Mutational analysis of an antibody Fv against a thioredoxin fold protein

The target was a thioredoxin fold domain-containing protein from Acytosteliaceae: MAKQTLRITSTDQFESTVAQALATSDPVFVVFISTLNEDGIFWCPDCRVSDPVFKKAFDELENYCLVECAIQRDGYKGNPEHPYRTHPRIQLKGIPTLMSWKQDTQSKFAEDECGNFEKVSAFLKANL

Starting Fv (heavy chain HC and light chain LC, each numbered sequentially; residues without a chain label are the target's): VH: QVQLVQSGGGLVKPGGSLRLSCAASGFSLSKNIMSWIRQAPGKGLEWVSDIIARLNRTEYADFVKGRLTISRDNVKNSMYLHMNSLRVEDTAVYYCARRDFFGIVWGQGTLVTVSA VL: EIVMTQSPGTLSLSPGETATLSCRASQMAIDGFVAWYQQRRGQAPRLLIYGASNRATDTPDRFRGSGSGTDFILTISRLEPEDFAVYYCQYNVVFSTTFGQGTKLEIK

Here is the predicted structure of the unmutated complex.
Amino acid sequence: MAKQTLRITSTDQFESTVAQALATSDPVFVVFISTLNEDGIFWCPDCRVSDPVFKKAFDELENYCLVECAIQRDGYKGNPEHPYRTHPRIQLKGIPTLMSWKQDTQSKFAEDECGNFEKVSAFLKANL
Amino acid sequence: QVQLVQSGGGLVKPGGSLRLSCAASGFSLSKNIMSWIRQAPGKGLEWVSDIIARLNRTEYADFVKGRLTISRDNVKNSMYLHMNSLRVEDTAVYYCARRDFFGIVWGQGTLVTVSA
Amino acid sequence: EIVMTQSPGTLSLSPGETATLSCRASQMAIDGFVAWYQQRRGQAPRLLIYGASNRATDTPDRFRGSGSGTDFILTISRLEPEDFAVYYCQYNVVFSTTFGQGTKLEIK
Repeated sequence: MAKQTLRITSTDQFESTVAQALATSDPVFVVFISTLNEDGIFWCPDCRVSDPVFKKAFDELENYCLVECAIQRDGYKGNPEHPYRTHPRIQLKGIPTLMSWKQDTQSKFAEDECGNFEKVSAFLKANL
Repeated sequence: QVQLVQSGGGLVKPGGSLRLSCAASGFSLSKNIMSWIRQAPGKGLEWVSDIIARLNRTEYADFVKGRLTISRDNVKNSMYLHMNSLRVEDTAVYYCARRDFFGIVWGQGTLVTVSA
Repeated sequence: EIVMTQSPGTLSLSPGETATLSCRASQMAIDGFVAWYQQRRGQAPRLLIYGASNRATDTPDRFRGSGSGTDFILTISRLEPEDFAVYYCQYNVVFSTTFGQGTKLEIK
């Protein structure tokens, strides 16, 4: 197994998708990122900055599964009950967020540093 | 070359037991999802069981739970289906399989016939 | 659990024609988990399409997978004699993978 990216847009798909990723791959990473708006760009400005950083950092790796969780603005902004915010292992505070995901544990990368290639790259390598 | 070679089928009376074997070569069972899938004569494919090495888990279809047990032997690089309390409706070709995103590597199939 | 329902049950066509086989998921499916298999008489199934639309190694280009969400299609153009077989779709998810009931493609 080399590299795989699984993209989901529904929170109901999260558990089955990470279970599949864990079953077939090691390491597994999760990223929470906005959907695109009508102009074809991320509705979340921070995601516009972080996306090329993530792409570059993951291109350095040989083997992984990345689960991309796309978040629509409607139902997320201003909603403390969003399933990713209330999820006990995610506890999403903002987007973008990058995580390392294991069967029983997880690690979360600092949200405000997702635009920093060196720190993102170091996080990925520390969680191989 | 990746291969799955099956053995252990045959004719058995209702209520009887069999053990099906699946020997893998070209890859390690200890790092893969392995499945049993069956096909009754003239019928479709039906999932029976998974053994998922990375998660240290086994799962079974509801219709066989309690009667069939999947196991593996990493030293022999082999997987087994232990079949007990067999019923006529368990008559099928049983395939062992390796599963991943890109596809399934299938064994050649082993016929199990349950008949009085 | 996602149920995959195939239609038609049987499709009778001649060589050279185009076959269209349908697979419907009972709820929104992740496209990356949808696969198609061919099973010729007396043989184990063979993977044709993975991830809804990607041809497996050795799958001829006349086989095309398409669709998303709940509706998935296998199209076989310019049917060859060896294409007359049974086709299964699968939702390839750990813990409870499901197969469609199959579509038999038979020669008219």

All structures and binding outcomes described here were predicted computationally, and none was measured.

Round 1 combined HC Ile52→Leu in CDR-H2 with LC Phe33→Ala in CDR-L1. The isoleucine had rested against Ala23, and the phenylalanine against Leu6 and Gln20. The pair was predicted to diminish binding sharply, so the starting design remained the reference. No reliable pose emerged. Losing the aromatic ring may have left a gap, although either mutation could have been responsible.

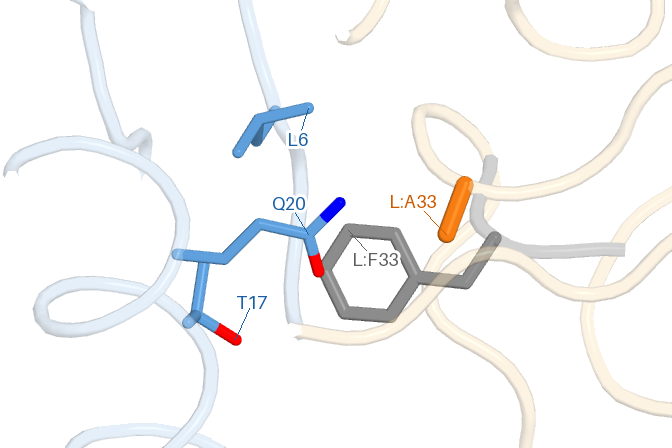
LC Phe33→Ala, with the old side chain in gray, the new one in orange and target residues Leu6, Thr17 and Gln20 in blue. Here and below, any dashes link polar atoms that lie close in one sampled model; the text goes by what most predictions agree on, which may be fewer bonds.

Round 2 paired HC Asp100→Asn in CDR-H3 with LC Val93→Gln in CDR-L3. The aspartate had made no consistent target contact, and the valine had only grazed Gln20. The variant underperformed in silico and was dropped. Its placement was too uncertain for contacts to explain why.

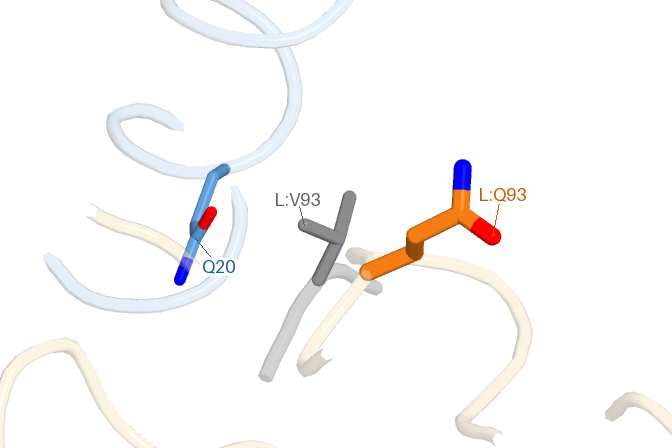
LC Val93→Gln beside target Gln20.

Round 3 made HC Asp100→Asn with LC Val93→Phe, replacing the same unengaged aspartate and the valine near Gln20. The modelled interface improved greatly, and this became the reference. LC Phe93 lay against Ser16, HC Asn100 brushed Tyr-free target surface at Thr24, and LC Asn92 gained a backbone hydrogen bond to Gln20, although contacts were lost elsewhere, including those with Ile8 and Gln103. Only LC position 93 differed from round 2, suggesting that an aromatic ring suited this helix face better than a flexible amide.

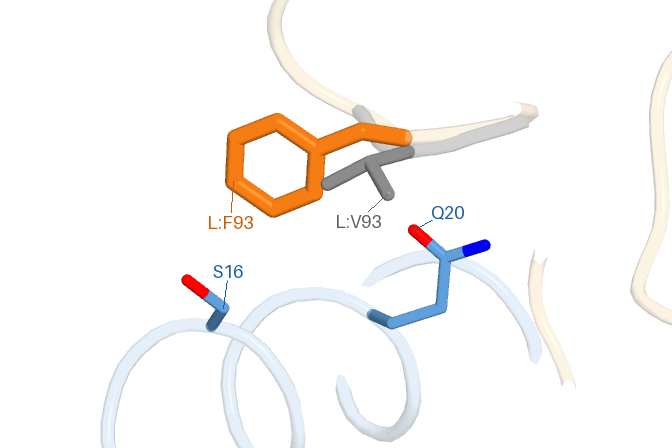
LC Val93→Phe with target Ser16 and Gln20.

Round 4 introduced HC Phe101→Leu and HC Phe102→Met in CDR-H3. The first ring had contacted Gln4 and Leu6, while the second had skimmed Met1 and Gln4. The mutations were predicted to be beneficial together and were kept. HC Leu101 retained both strand contacts and added Thr24, while HC Met102 lightly touched Gln4. Leucine may have fitted better between strand and helix, but its contribution was not isolated.

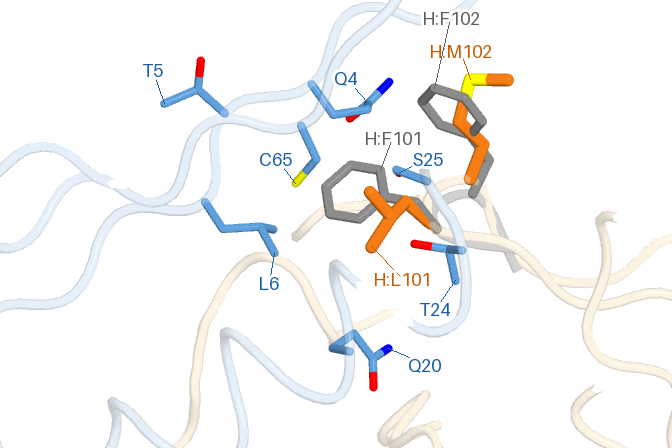
HC Phe101→Leu and HC Phe102→Met near target Gln4, Leu6 and Thr24.

Round 5 tested HC Ile33→Val in CDR-H1, where isoleucine had touched Ala23 and Thr24. The variant outperformed the reference in silico and replaced it. Valine kept only Ala23, and LC Val94 lost contact with Ala19 and Ala23. These losses did not explain the gain, though the shorter side chain may have eased crowding.

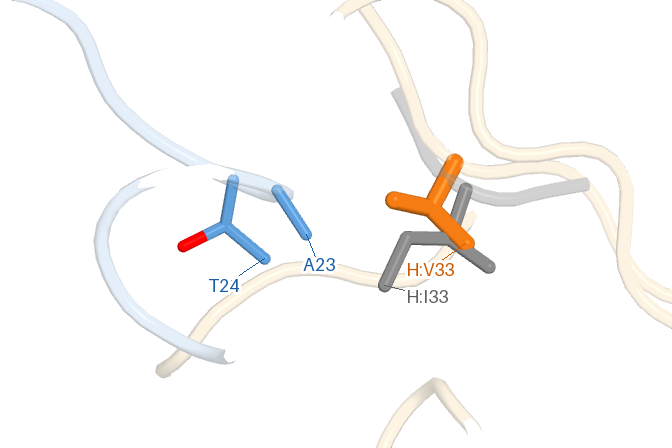
HC Ile33→Val with target Ala23 and Thr24.

Round 6 combined HC Leu101→Pro with LC Asn92→Thr. The leucine by then contacted Gln4, Leu6, Gln20, Thr24 and Cys65, and the asparagine made a backbone hydrogen bond to Gln20. The modelled interface deteriorated severely, and neither was retained. No dependable pose was found. Proline may have distorted CDR-H3, or β-branched threonine may have shifted CDR-L3.

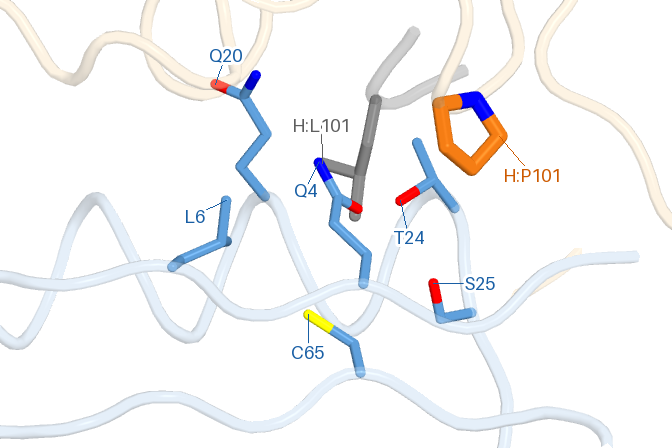
HC Leu101→Pro among target Gln4, Leu6, Gln20, Thr24 and Cys65.

Round 7 made LC Ile30→Asn alone, at a CDR-L1 position lying against Gln13. It was predicted to be strongly deleterious and was discarded. Asparagine traded that contact for a hydrogen bond to Thr17, which probably did not repay the lost nonpolar packing and the cost of desolvating an amide.

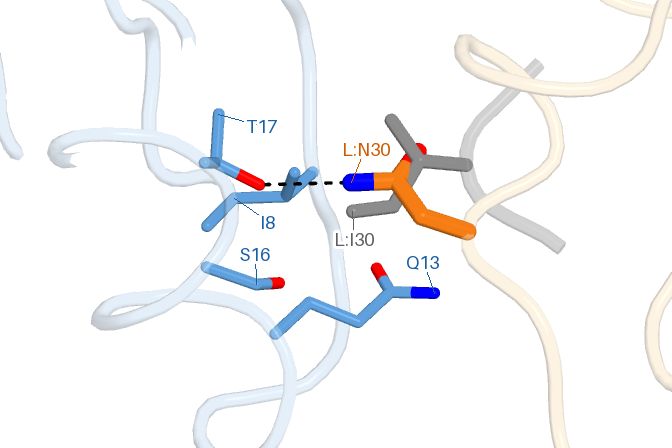
LC Ile30→Asn near target Gln13 and Thr17.

Round 8 paired HC Arg99→Leu in CDR-H3 with LC Phe93→Tyr. The arginine had lacked a stable target contact, and the phenylalanine had rested on Ser16. Together they were predicted to boost binding, and both entered the reference. LC Tyr93 covered Ser16 and Gln20, LC Ile30 regained Ile8, and LC Phe95 reached Ala23. A hydroxyl-bearing ring plausibly suited its polar neighbours, but HC Leu99, still without a stable contact, may have helped indirectly.

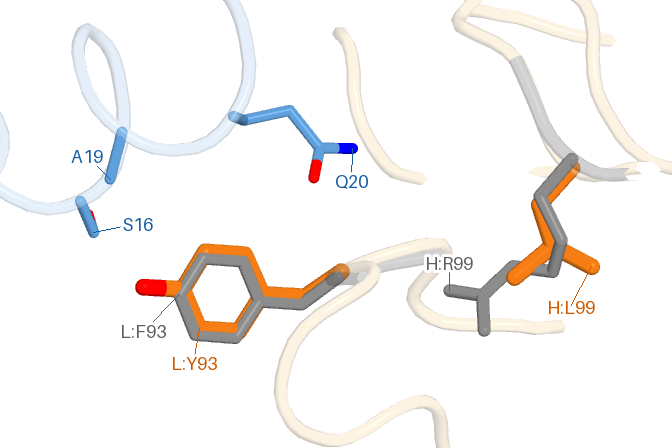
LC Phe93→Tyr and HC Arg99→Leu, with target Ser16, Ala19 and Gln20.

Round 9 introduced HC Leu55→Gly in CDR-H2 and LC Phe33→Tyr. The leucine had covered Leu22 and Ala23, and the phenylalanine Leu6 and Gln20. The variant underperformed badly in silico and was set aside. It could not be placed with confidence. Glycine removed a hydrophobic side chain and tyrosine may have buried a hydroxyl, either of which could have been costly.

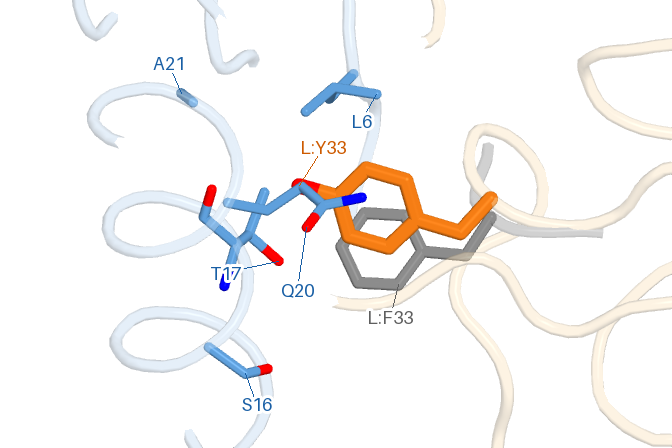
LC Phe33→Tyr laid onto the reference pose, near target Leu6 and Gln20.

Round 10 combined HC Arg54→Leu in CDR-H2 with LC Tyr93→His. The arginine had lain along Ala23, Thr24 and Ser25, and the tyrosine along Ser16 and Gln20. Predicted binding diminished steeply, and the reference stood. Leucine kept the arginine's partners, while histidine hydrogen-bonded to Ser16 and still touched Gln20. However, HC Leu101 lost Cys65 and LC Phe95 ceded Ala23 to LC Val94, suggesting an unfavourable shift in packing.

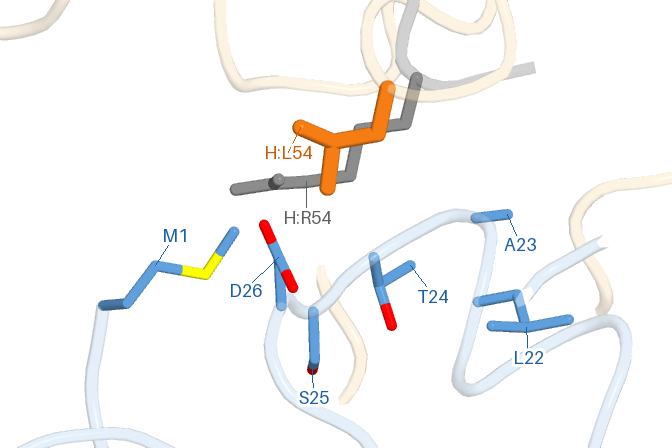
HC Arg54→Leu beside target Ala23, Thr24 and Ser25.

Round 11 tested HC Leu101→Phe with LC Tyr93→Leu, replacing the leucine that bridged strands and helix and the ring over Ser16 and Gln20. The modelled interface deteriorated markedly, and both were rejected. HC Phe101 touched only Ala2 and Gln4, LC Leu93 kept only Gln20, and LC Phe95 lost Ala19 and Ala23. The phenylalanine was possibly too bulky for the leucine's niche, though removing the tyrosine may also have mattered.

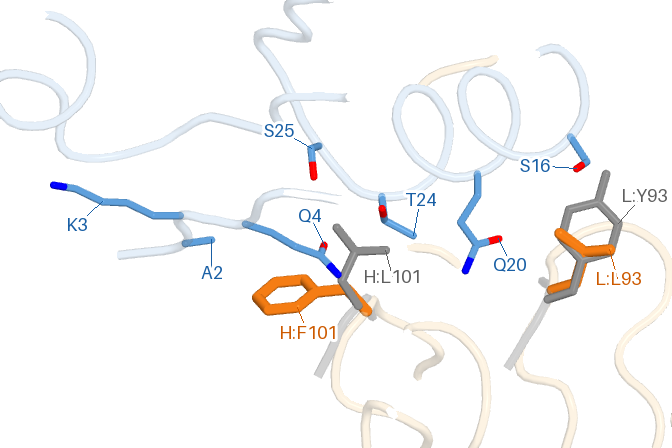
HC Leu101→Phe and LC Tyr93→Leu with target Ala2, Gln4, Ser16 and Gln20.

Round 12 joined HC Ile52→Leu to LC Ile30→Asn. The former isoleucine had contacted Ala23, and the latter Ile8 and Gln13. The combination was predicted to be highly deleterious and was not kept. No trustworthy pose resulted. Because the asparagine had been unfavourable alone, the leucine's effect remained unclear.

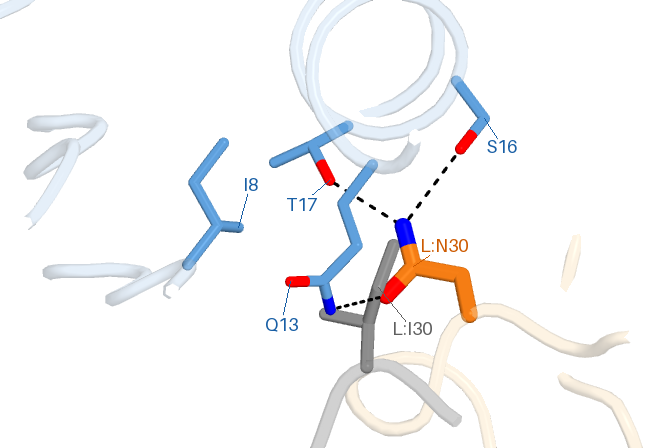
LC Ile30→Asn with target Ile8, Gln13, Ser16 and Thr17.

Round 13 made the single mutation HC Arg54→Phe, where arginine had spanned Ala23, Thr24 and Ser25. It underperformed by a wide margin in silico, leaving the reference unchanged. The binding geometry was unresolved, but a rigid hydrophobic ring may have suited the polar end of the helix less well than flexible, charged arginine.

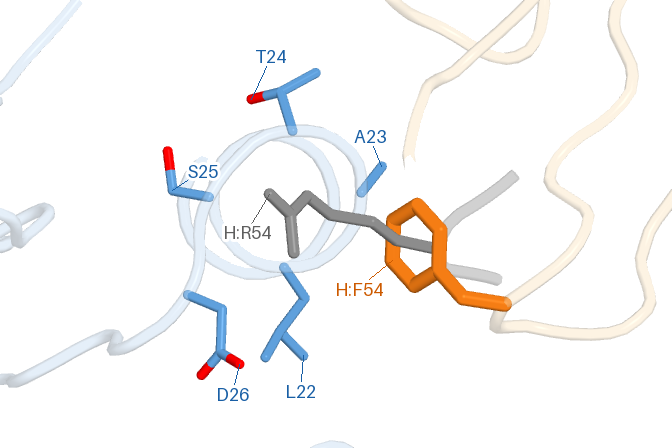
HC Arg54→Phe near target Ala23, Thr24, Ser25 and Asp26.

Round 14 paired HC Leu101→Tyr with LC Tyr93→Arg. The leucine's partners had included Leu6 and Cys65, and the tyrosine's were Ser16 and Gln20. The pair was predicted to diminish binding greatly and was dropped. HC Tyr101 reached only Ala2 and Gln4, LC Arg93 merely grazed Ser16 and Gln20, and HC Arg54 exchanged its packing for hydrogen bonds to the backbone of Leu22 and Ala23. As in round 11, a ring at HC position 101 appeared to fit poorly.

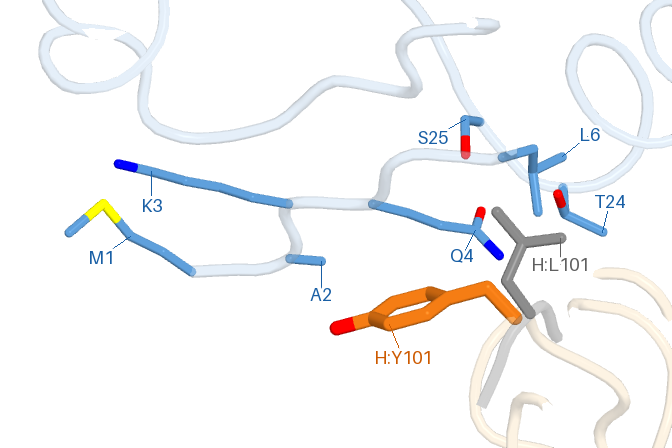
HC Leu101→Tyr with target Ala2, Gln4 and Leu6.

Round 15 introduced LC Ile30→Arg and LC Phe33→Leu, where the old residues had covered Ile8 and Gln13, and Leu6 and Gln20, respectively. The modelled interface deteriorated sharply, so the reference was retained. Arginine contacted Ile8 and hydrogen-bonded to Ser16 and Thr17, leucine kept the ring's partners, and LC Gly32 gained a backbone hydrogen bond to Gln4. The added polar bonds apparently did not compensate for reduced hydrophobic bulk.

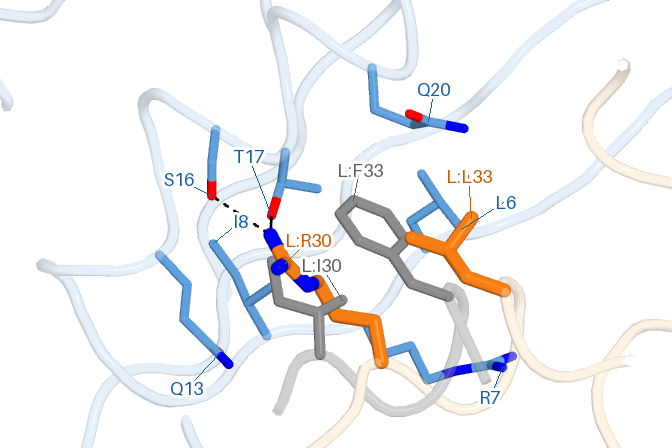
LC Ile30→Arg and LC Phe33→Leu near target Leu6, Ile8, Ser16, Thr17 and Gln20.

Round 16 combined HC Leu101→Asp with LC Gly32→Lys in CDR-L1. The leucine had nestled among Gln4, Leu6, Gln20, Thr24 and Cys65, while the glycine had scarcely reached Leu6. These mutations were predicted to be severely deleterious together and were discarded. No credible pose was obtained, possibly because charged groups were poorly tolerated near hydrophobic Leu6.

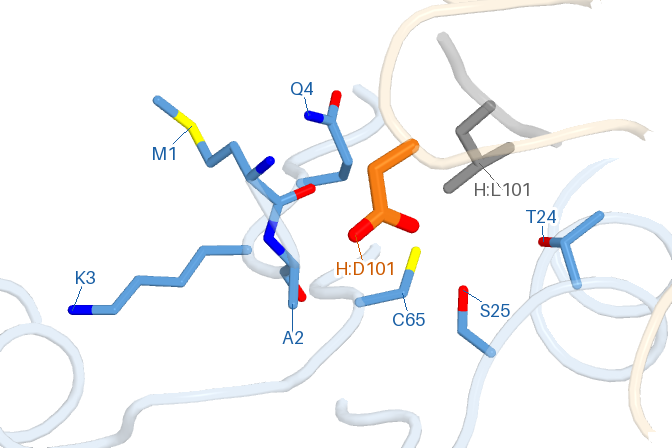
HC Leu101→Asp laid onto the reference pose, near target Gln4, Thr24 and Cys65.

The best design was that of round 8, which far outperformed the start in silico. It carried HC Ile33→Val, HC Arg99→Leu, HC Asp100→Asn, HC Phe101→Leu, HC Phe102→Met and LC Val93→Tyr.

Final Fv: VH: QVQLVQSGGGLVKPGGSLRLSCAASGFSLSKNVMSWIRQAPGKGLEWVSDIIARLNRTEYADFVKGRLTISRDNVKNSMYLHMNSLRVEDTAVYYCARLNLMGIVWGQGTLVTVSA VL: EIVMTQSPGTLSLSPGETATLSCRASQMAIDGFVAWYQQRRGQAPRLLIYGASNRATDTPDRFRGSGSGTDFILTISRLEPEDFAVYYCQYNYVFSTTFGQGTKLEIK

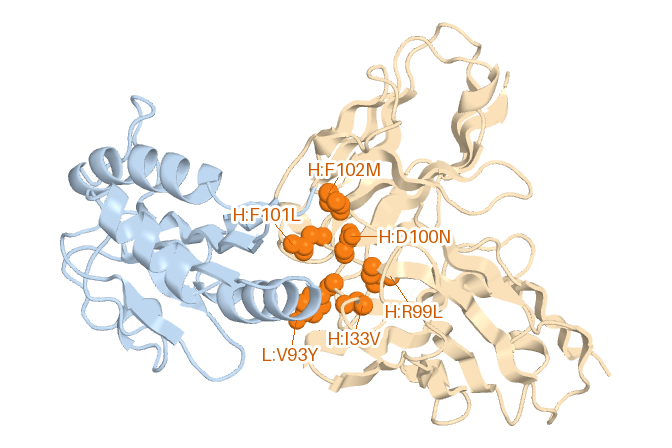
The final complex, with the target in pale blue, the binder in pale orange and side chains that differ from the start as orange spheres.

Overall, the predictions favoured close packing along the target helix from Gln13 to Thr24 and on the adjacent strands. The preferred side chains were tyrosine or phenylalanine at LC 93 over Ser16, leucine at HC 101 beside Leu6 and Cys65, nonpolar isoleucine at LC 30, compact valine at HC 33 and flexible arginine at HC 54. The best model also kept hydrophobic HC Ile52, HC Leu55 and LC Phe95 around Ala23, LC Phe33 over Leu6 and Gln20, and backbone hydrogen bonds from LC Asn92 and LC Val94 to Gln20. The predictions disfavoured trading packing for hydrogen bonds at LC 30 and placing phenylalanine at HC 54. Less certainly, because the mutations came in pairs, they also disfavoured aromatic residues, proline or aspartate at HC 101, glutamine, histidine, leucine or arginine at LC 93, and replacement of LC Phe33.